Student: The target is a DUF1858 domain-containing protein from Evtepia: MDLRNNQITVRELLADPKARQVLARQFPQVINRPIVAKSGSMTLDKAMKLGAAYVPKRVIQETLEELRRL

The starting binder is a nanobody: QVQLQESGGGLVQAGGSLRLSCAASGSLFSIERAGWYRQAPGKEREFVAAIDDGGPTNYRDSVKGRFTISRDNAKNTVYLQMNSLKPEDTAVYYCAAIVDVDDDLELYWGQGTQVTVSS

Here is the predicted structure of the unmutated complex.
């Protein structure tokens, strides 16, 4: 899917069933937290910067590759 | 905006204990997640422990049972109790926090505190 230079929003990603499944697999400790629901207008670019507090950089990069292939 | 200050690092013998503190200060804010990360010379920074709003904790496997993260919301302070320390725990320990200021989330890092475990 087109991530628009990581300017796609979290809300747009979660609205896509396949993208949501990728996020749930790669970020299982985060996806259902209230903070994710609150972050809907956040861009993927900002979400990746915050993601450093949850997962290794490798997981962030793998997630981006999977999302781009959708 | 928000500043994080670590303290409690130092030199300790193997089997010893240290307690790290991370005090958060600034304008009105809430901490959504706080954690400890460490980096040894020549290595990538690695996750150690985190505590989320509401209390759930998560630990790197190699520290489970030895390290305990906790928080005191009244003081905006996060603690890492480190017991049964090993030489491989030697690193600079960084506090990090995801902070909510008026529905705007930001990630803040401290400057680090050295922990050295001698054999």
């Amino acid at each position: 899917m087109d991530l628009r230079n990581n300017q796609i929003t979290v809300r747009e990603l979660l609205a896509d069933p396949k993208a949501r499944q990728v996020l749930a697999r790669q970020f299982p400790q985060v996806i259902n937290r209230p903070i994710v629901a609150k972050s809907g207008s956040m861009t993927l670019d900002k979400a990746m910067k915050l993601g450093a507090a949850y997962v290794p950089k490798r997981v962030i990069q793998e997630t981006l590759e999977e999302l781009r292939r959708l | 905006q928000v500043q994080l200050q670590e303290s409690g690092g130092g030199l300790v013998q193997a089997g010893g204990s240290l307690r790290l503190s991370c005090a958060a200060s600034g304008s009105l804010f809430s901490i959504e997640r706080a954690g400890w990360y460490r980096q040894a010379p020549g290595k990538e920074r690695e996750f150690v422990a985190a505590i989320d709003d509401g209390g759930p904790t998560n630990y790197r496997d190699s520290v489970k049972g030895r390290f305990t993260i906790s928080r005191d919301n009244a003081k905006n302070t996060v603690y890492l109790q480190m017991n049964s320390l090993k030489p491989e725990d030697t690193a600079v320990y960084y506090c990090a926090a995801i902070v909510d200021v008026d529905d705007d989330l930001e990630l803040y890092w401290g400057q680090g505190t050295q922990v050295t475990v001698s054999s």

Where do they meet?

Tutor: The site includes helical target residues I35, K46, L50, A53 and Y54, and loop residues Q29 and R33. The nanobody's I98, L105 and L107 in CDR3 cover the nonpolar part, while its D52, D100, D104 and E106 pair with positive target side chains. Numbering runs sequentially along each chain, without an antibody scheme. All structures and effects here are computed predictions, judged at the interface rather than measured.

Student: What does the first trial, D52→T + D100→Q + L105→P, do?

Tutor: It is predicted to strengthen binding, and becomes the working design. In CDR2, T52 still touches target R33 but gives up the salt bridge, and binder E32 forms one instead. In CDR3, Q100 trades a salt bridge with target K38 for packing against I35. P105 keeps leucine's contacts with target I35 and M42 and its backbone hydrogen bond to K46, and adds L50. Proline may steady the loop, but no mutation can be credited alone.

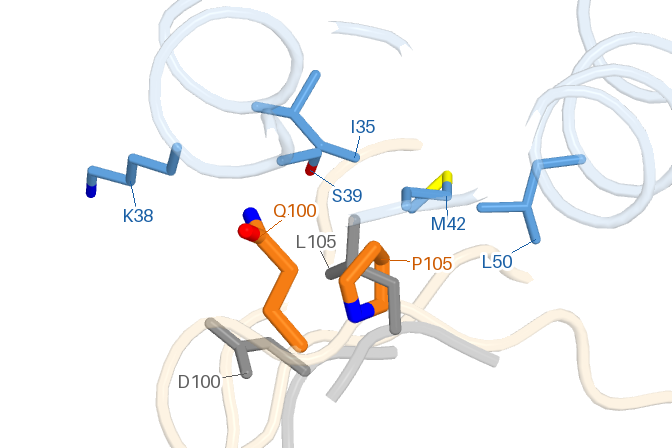
L105→P and D100→Q beside target I35, K38, M42 and L50, with old side chains gray, new ones orange and target residues blue. Only one of the repeated predictions is pictured each time, with dashes for its possible hydrogen bonds; only those that persist from model to model count as bonds in the text.

Student: What about R33→P in the binder's CDR1?

Tutor: Predicted binding is far weaker. The arginine hydrogen-bonds to target Q29 and the A53 backbone, and lies against A53 and Y54. With proline, the nanobody has no reliable placement. Proline cannot make those side-chain bonds and may also distort the loop.

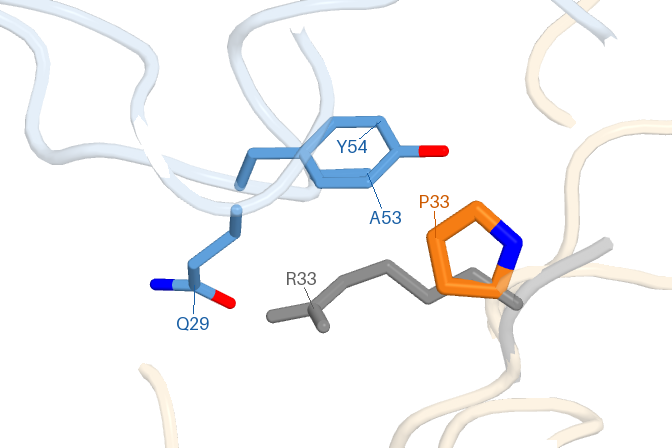
R33→P laid onto the earlier pose, near target Q29, A53 and Y54.

Student: And R33→G + I98→V?

Tutor: This pair is predicted to strengthen binding and is carried forward. G33 loses the arginine's contacts but hydrogen-bonds through its backbone to target Y54. V98 sits against target L50 and Y54, where isoleucine meets A53 and Y54. Framework Y37 gains hydrogen bonds to the target backbone at A52 and V55, although several contacts with target R33 disappear. The smaller side chains may let the surfaces settle closer together.

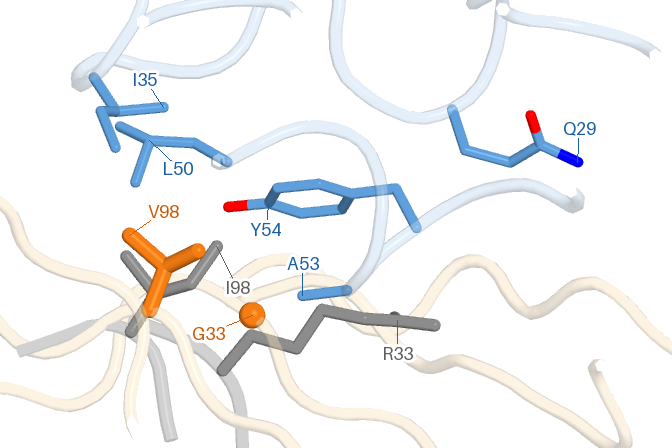
I98→V and R33→G with target Q29, I35, L50, A53 and Y54.

Student: How does V99→F + P105→L fare in CDR3?

Tutor: It is predicted to weaken binding greatly, and the contacts do not show why. Neither residue at 99 touches the target consistently, and L105 has the same partners as proline. Either mutation could alter the loop's shape or stiffness.

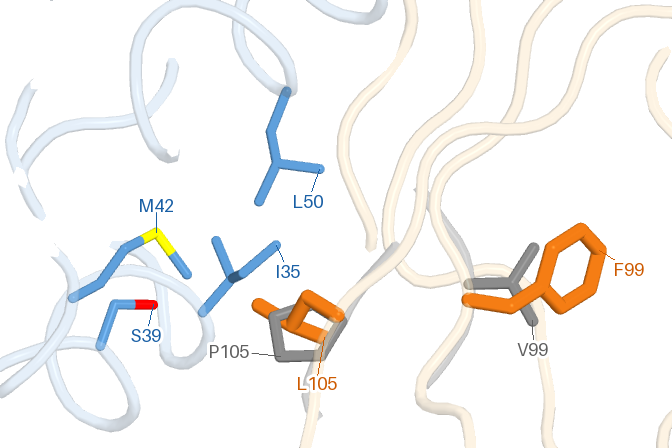
P105→L and V99→F with target I35, S39, M42 and L50.

Student: What happens with E32→L + T52→N?

Tutor: Modelled binding weakens sharply. In CDR1, L32 still rests on target I35 and gains a backbone hydrogen bond to Y54, but binder G33 loses its own. N52 keeps threonine's contact with target Y54 and hydrogen-bonds to the Q29 backbone instead of packing against that residue. The new bonds may come at the cost of a disturbed fit around target Y54.

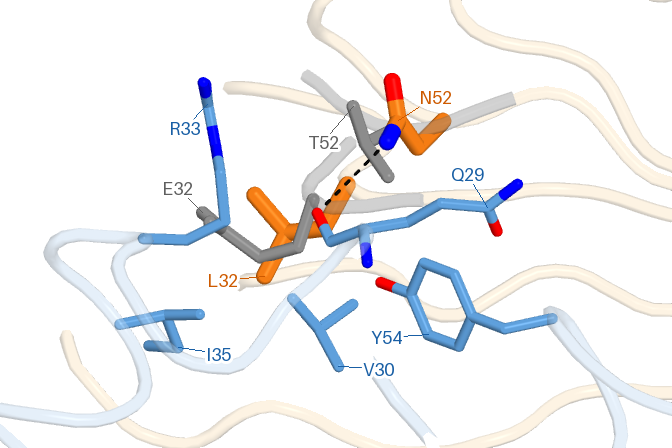
T52→N and E32→L among target Q29, V30, R33, I35 and Y54.

Student: And G54→Y in CDR2?

Tutor: That is predicted to weaken binding. Like glycine, the tyrosine only grazes target R33. Binder T52 gains contact with that arginine, while P105 loses target I35. The ring seems to shift the fit while adding little itself.

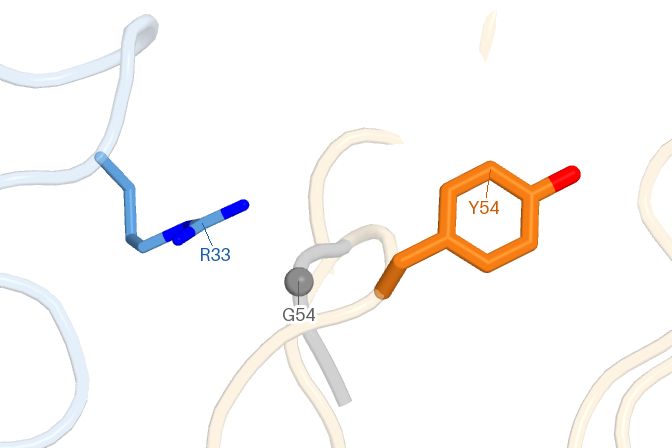
G54→Y beside target R33.

Student: What does G33→A do?

Tutor: A large loss of binding is predicted. Alanine packs against target A53 and Y54, but glycine's backbone hydrogen bond to Y54 goes, and binder F47 and V98 both lose that tyrosine too. Arginine fits here in the earlier arrangement, but in this one even a methyl group appears to dislodge target Y54.

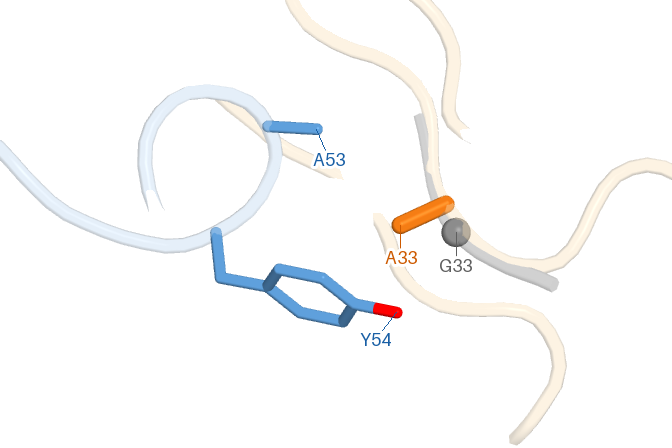
G33→A next to target A53 and Y54.

Student: What about P105→D?

Tutor: It is expected to weaken binding severely. Proline lies against target I35, M42 and L50, whereas the aspartate variant yields no trustworthy complex. Burying a negative charge among those nonpolar side chains is probably costly.

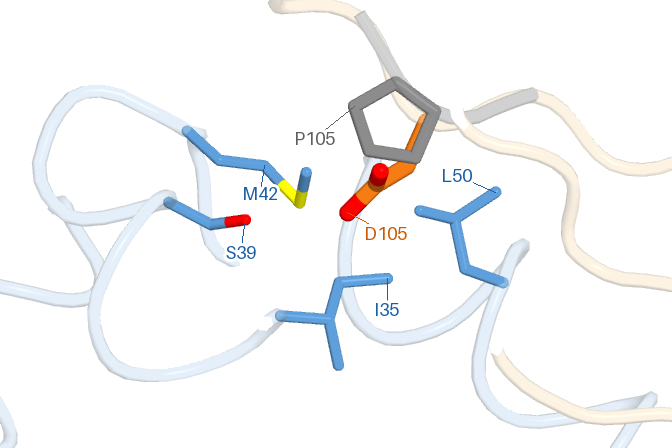
P105→D laid onto the earlier pose, near target I35, S39, M42 and L50.

Student: And L107→K, further along CDR3?

Tutor: Binding is predicted to be much weaker. In the working design, leucine touches target A53; with lysine, no dependable binding arrangement emerges. A positive charge may suit neither that small nonpolar residue nor the nearby target K49.

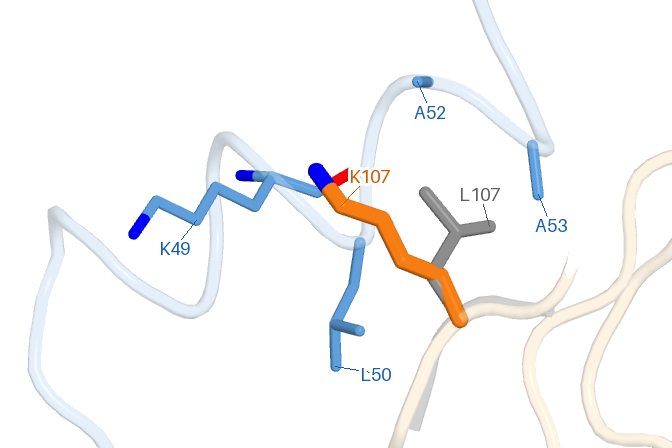
L107→K laid onto the earlier pose, near target K49, L50, A52 and A53.

Student: How does D104→W turn out?

Tutor: Predicted binding is essentially unchanged, so the working design keeps D104. The aspartate forms a salt bridge with target K46, which tryptophan only brushes. That bridge seems dispensable, perhaps because binder E106 and the P105 backbone also engage the lysine.

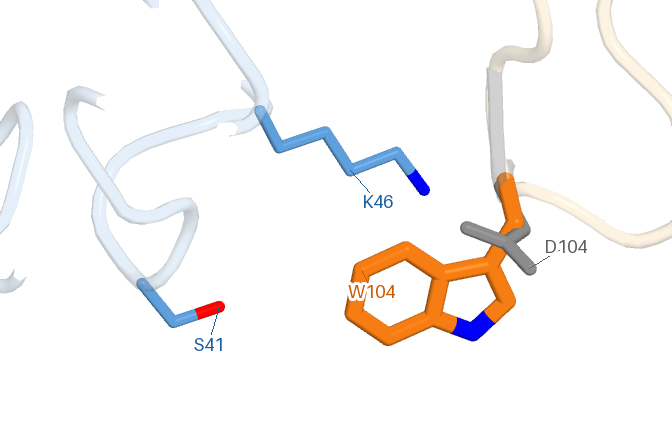
D104→W beside target S41 and K46.

Student: What does P56→G do in CDR2?

Tutor: It is predicted to strengthen binding, and joins the working design. Proline rests against target Q29 and glycine hardly reaches it, so added contact is not the explanation. A more flexible backbone might let CDR2 sit with less strain.

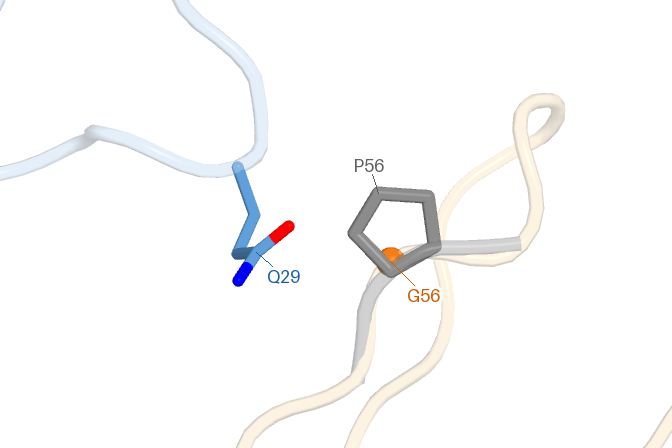
P56→G beside target Q29.

Student: And D53→Y + E106→D?

Tutor: Together they weaken modelled binding. In CDR2, Y53 replaces a salt bridge to target R33 with packing, while binder E32 picks up a bridge to that arginine. In CDR3, the shorter D106 pairs with target K49 instead of K46. Framework Y37 also loses its hydrogen bond to the target V55 backbone. The original charge pairs may hold the binder in a better position, though the two effects cannot be separated.

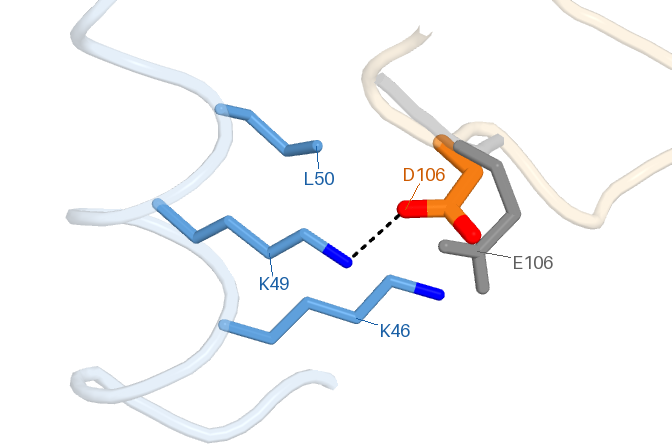
E106→D with target K46, K49 and L50.

Student: What comes of G35→L + T57→A?

Tutor: The prediction is far weaker binding. G35 in CDR1 lightly touches target A53, as T57 in CDR2 does target Q29, and the variant cannot be placed with confidence. Leucine may crowd the target helix, though losing the threonine could matter too.

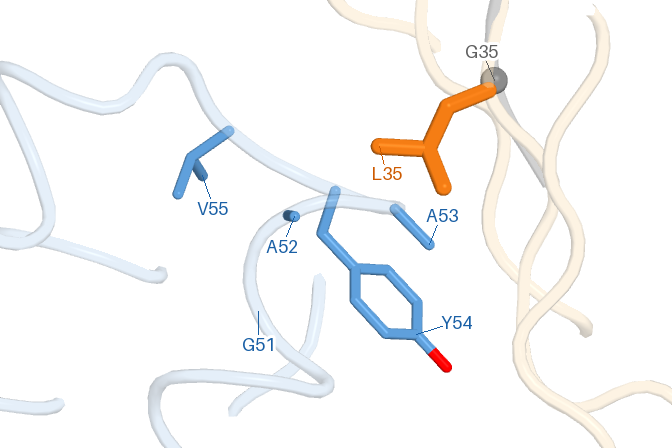
G35→L laid onto the earlier pose, near target A52, A53, Y54 and V55.

Student: What about V98→L + P105→L?

Tutor: This trial is predicted to weaken binding greatly. V98 contacts target L50 and Y54, and P105 now contacts I35 and L50 while bonding to K46. With both leucines, the binding geometry is uncertain. Since they remain nonpolar, shape or loop conformation is the likelier problem.

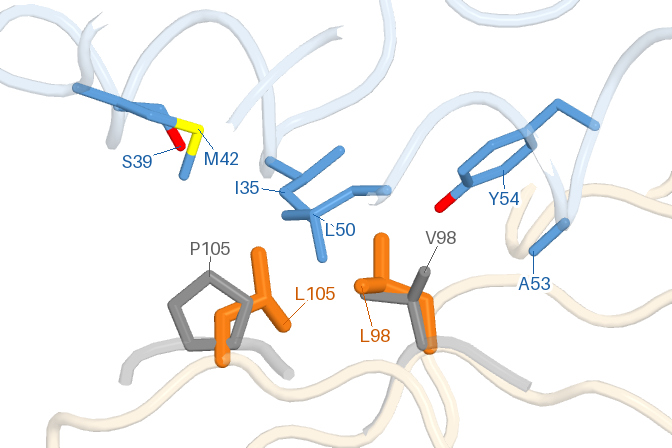
P105→L and V98→L laid onto the earlier pose, near target I35, M42, L50, A53 and Y54.

Student: What does G54→Y do now that the binder has G56?

Tutor: Here the predicted weakening is large. Tyrosine now packs against target R33, which glycine scarcely reaches, so that contact does not explain the loss. Tyrosine fares poorly in both backgrounds, suggesting that CDR2 benefits from glycine's small size or backbone freedom.

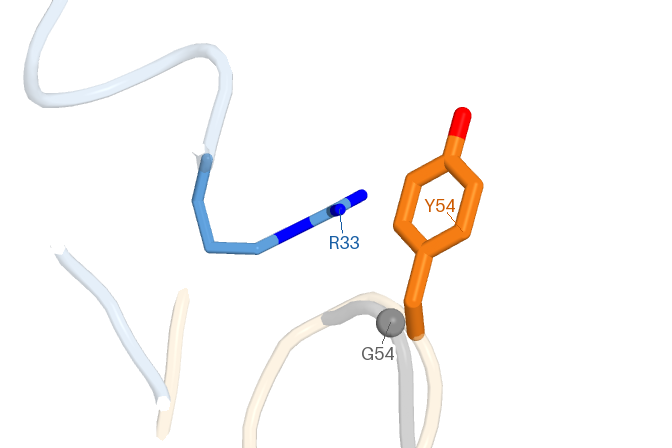
G54→Y with target R33.

Student: And G33→F + G56→N + P105→D?

Tutor: Computed binding weakens drastically, with no convincing complex. In the working design, G33 bonds to target Y54, G56 skims Q29, and P105 covers I35 and L50. P105→D is already very damaging alone, and phenylalanine probably crowds target Y54. The effect of N56 cannot be read from this trial.

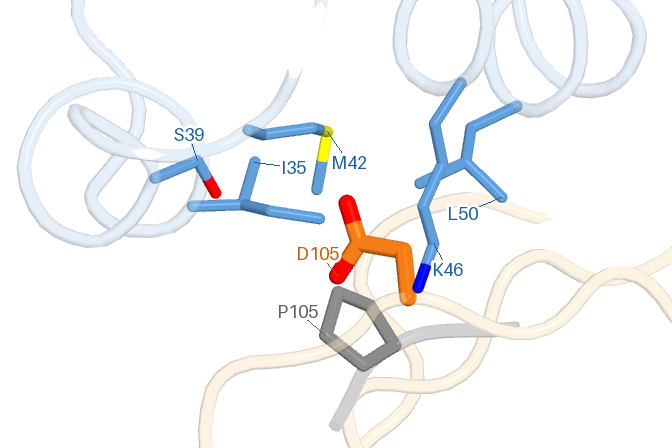
P105→D laid onto the earlier pose, near target I35, M42, K46 and L50.

Student: Which design comes out best overall?

Tutor: The one carrying R33→G + D52→T + P56→G + I98→V + D100→Q + L105→P. It is predicted to bind far more strongly than the start, with a confidently modelled interface. Its sequence is: QVQLQESGGGLVQAGGSLRLSCAASGSLFSIEGAGWYRQAPGKEREFVAAITDGGGTNYRDSVKGRFTISRDNAKNTVYLQMNSLKPEDTAVYYCAAVVQVDDDPELYWGQGTQVTVSS

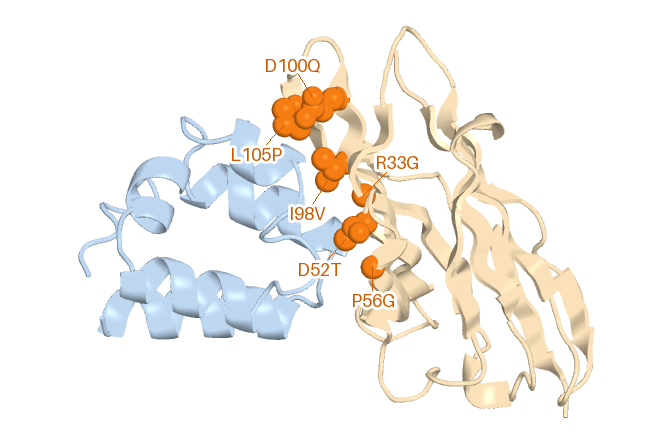
The whole final complex, with the target pale blue, the binder pale orange and side chains that differ from the start as orange spheres.

Student: So what does this target want from a binder?

Tutor: The predictions favor a close fit around target Y54. Binder F47, A50, T52 and V98 pack against it, the G33 backbone hydrogen-bonds to it, and N58 bonds to its backbone. Framework Y37 holds the neighboring target backbone at A52 and V55. For the nonpolar patch at target I35 and L50, the favored residues are compact ones, V98 and P105, with leucine retained nearby at binder position 107.

Around that core, they favor acidic binder residues, D53 facing target R33 and E106 facing target K46, while position 104 tolerates tryptophan. In this arrangement glycine is preferred at binder positions 33, 54 and 56, and possibly 35. The predictions argue against aspartate at 105, lysine at 107, and added bulk at 33 or 54, even where it makes a new contact.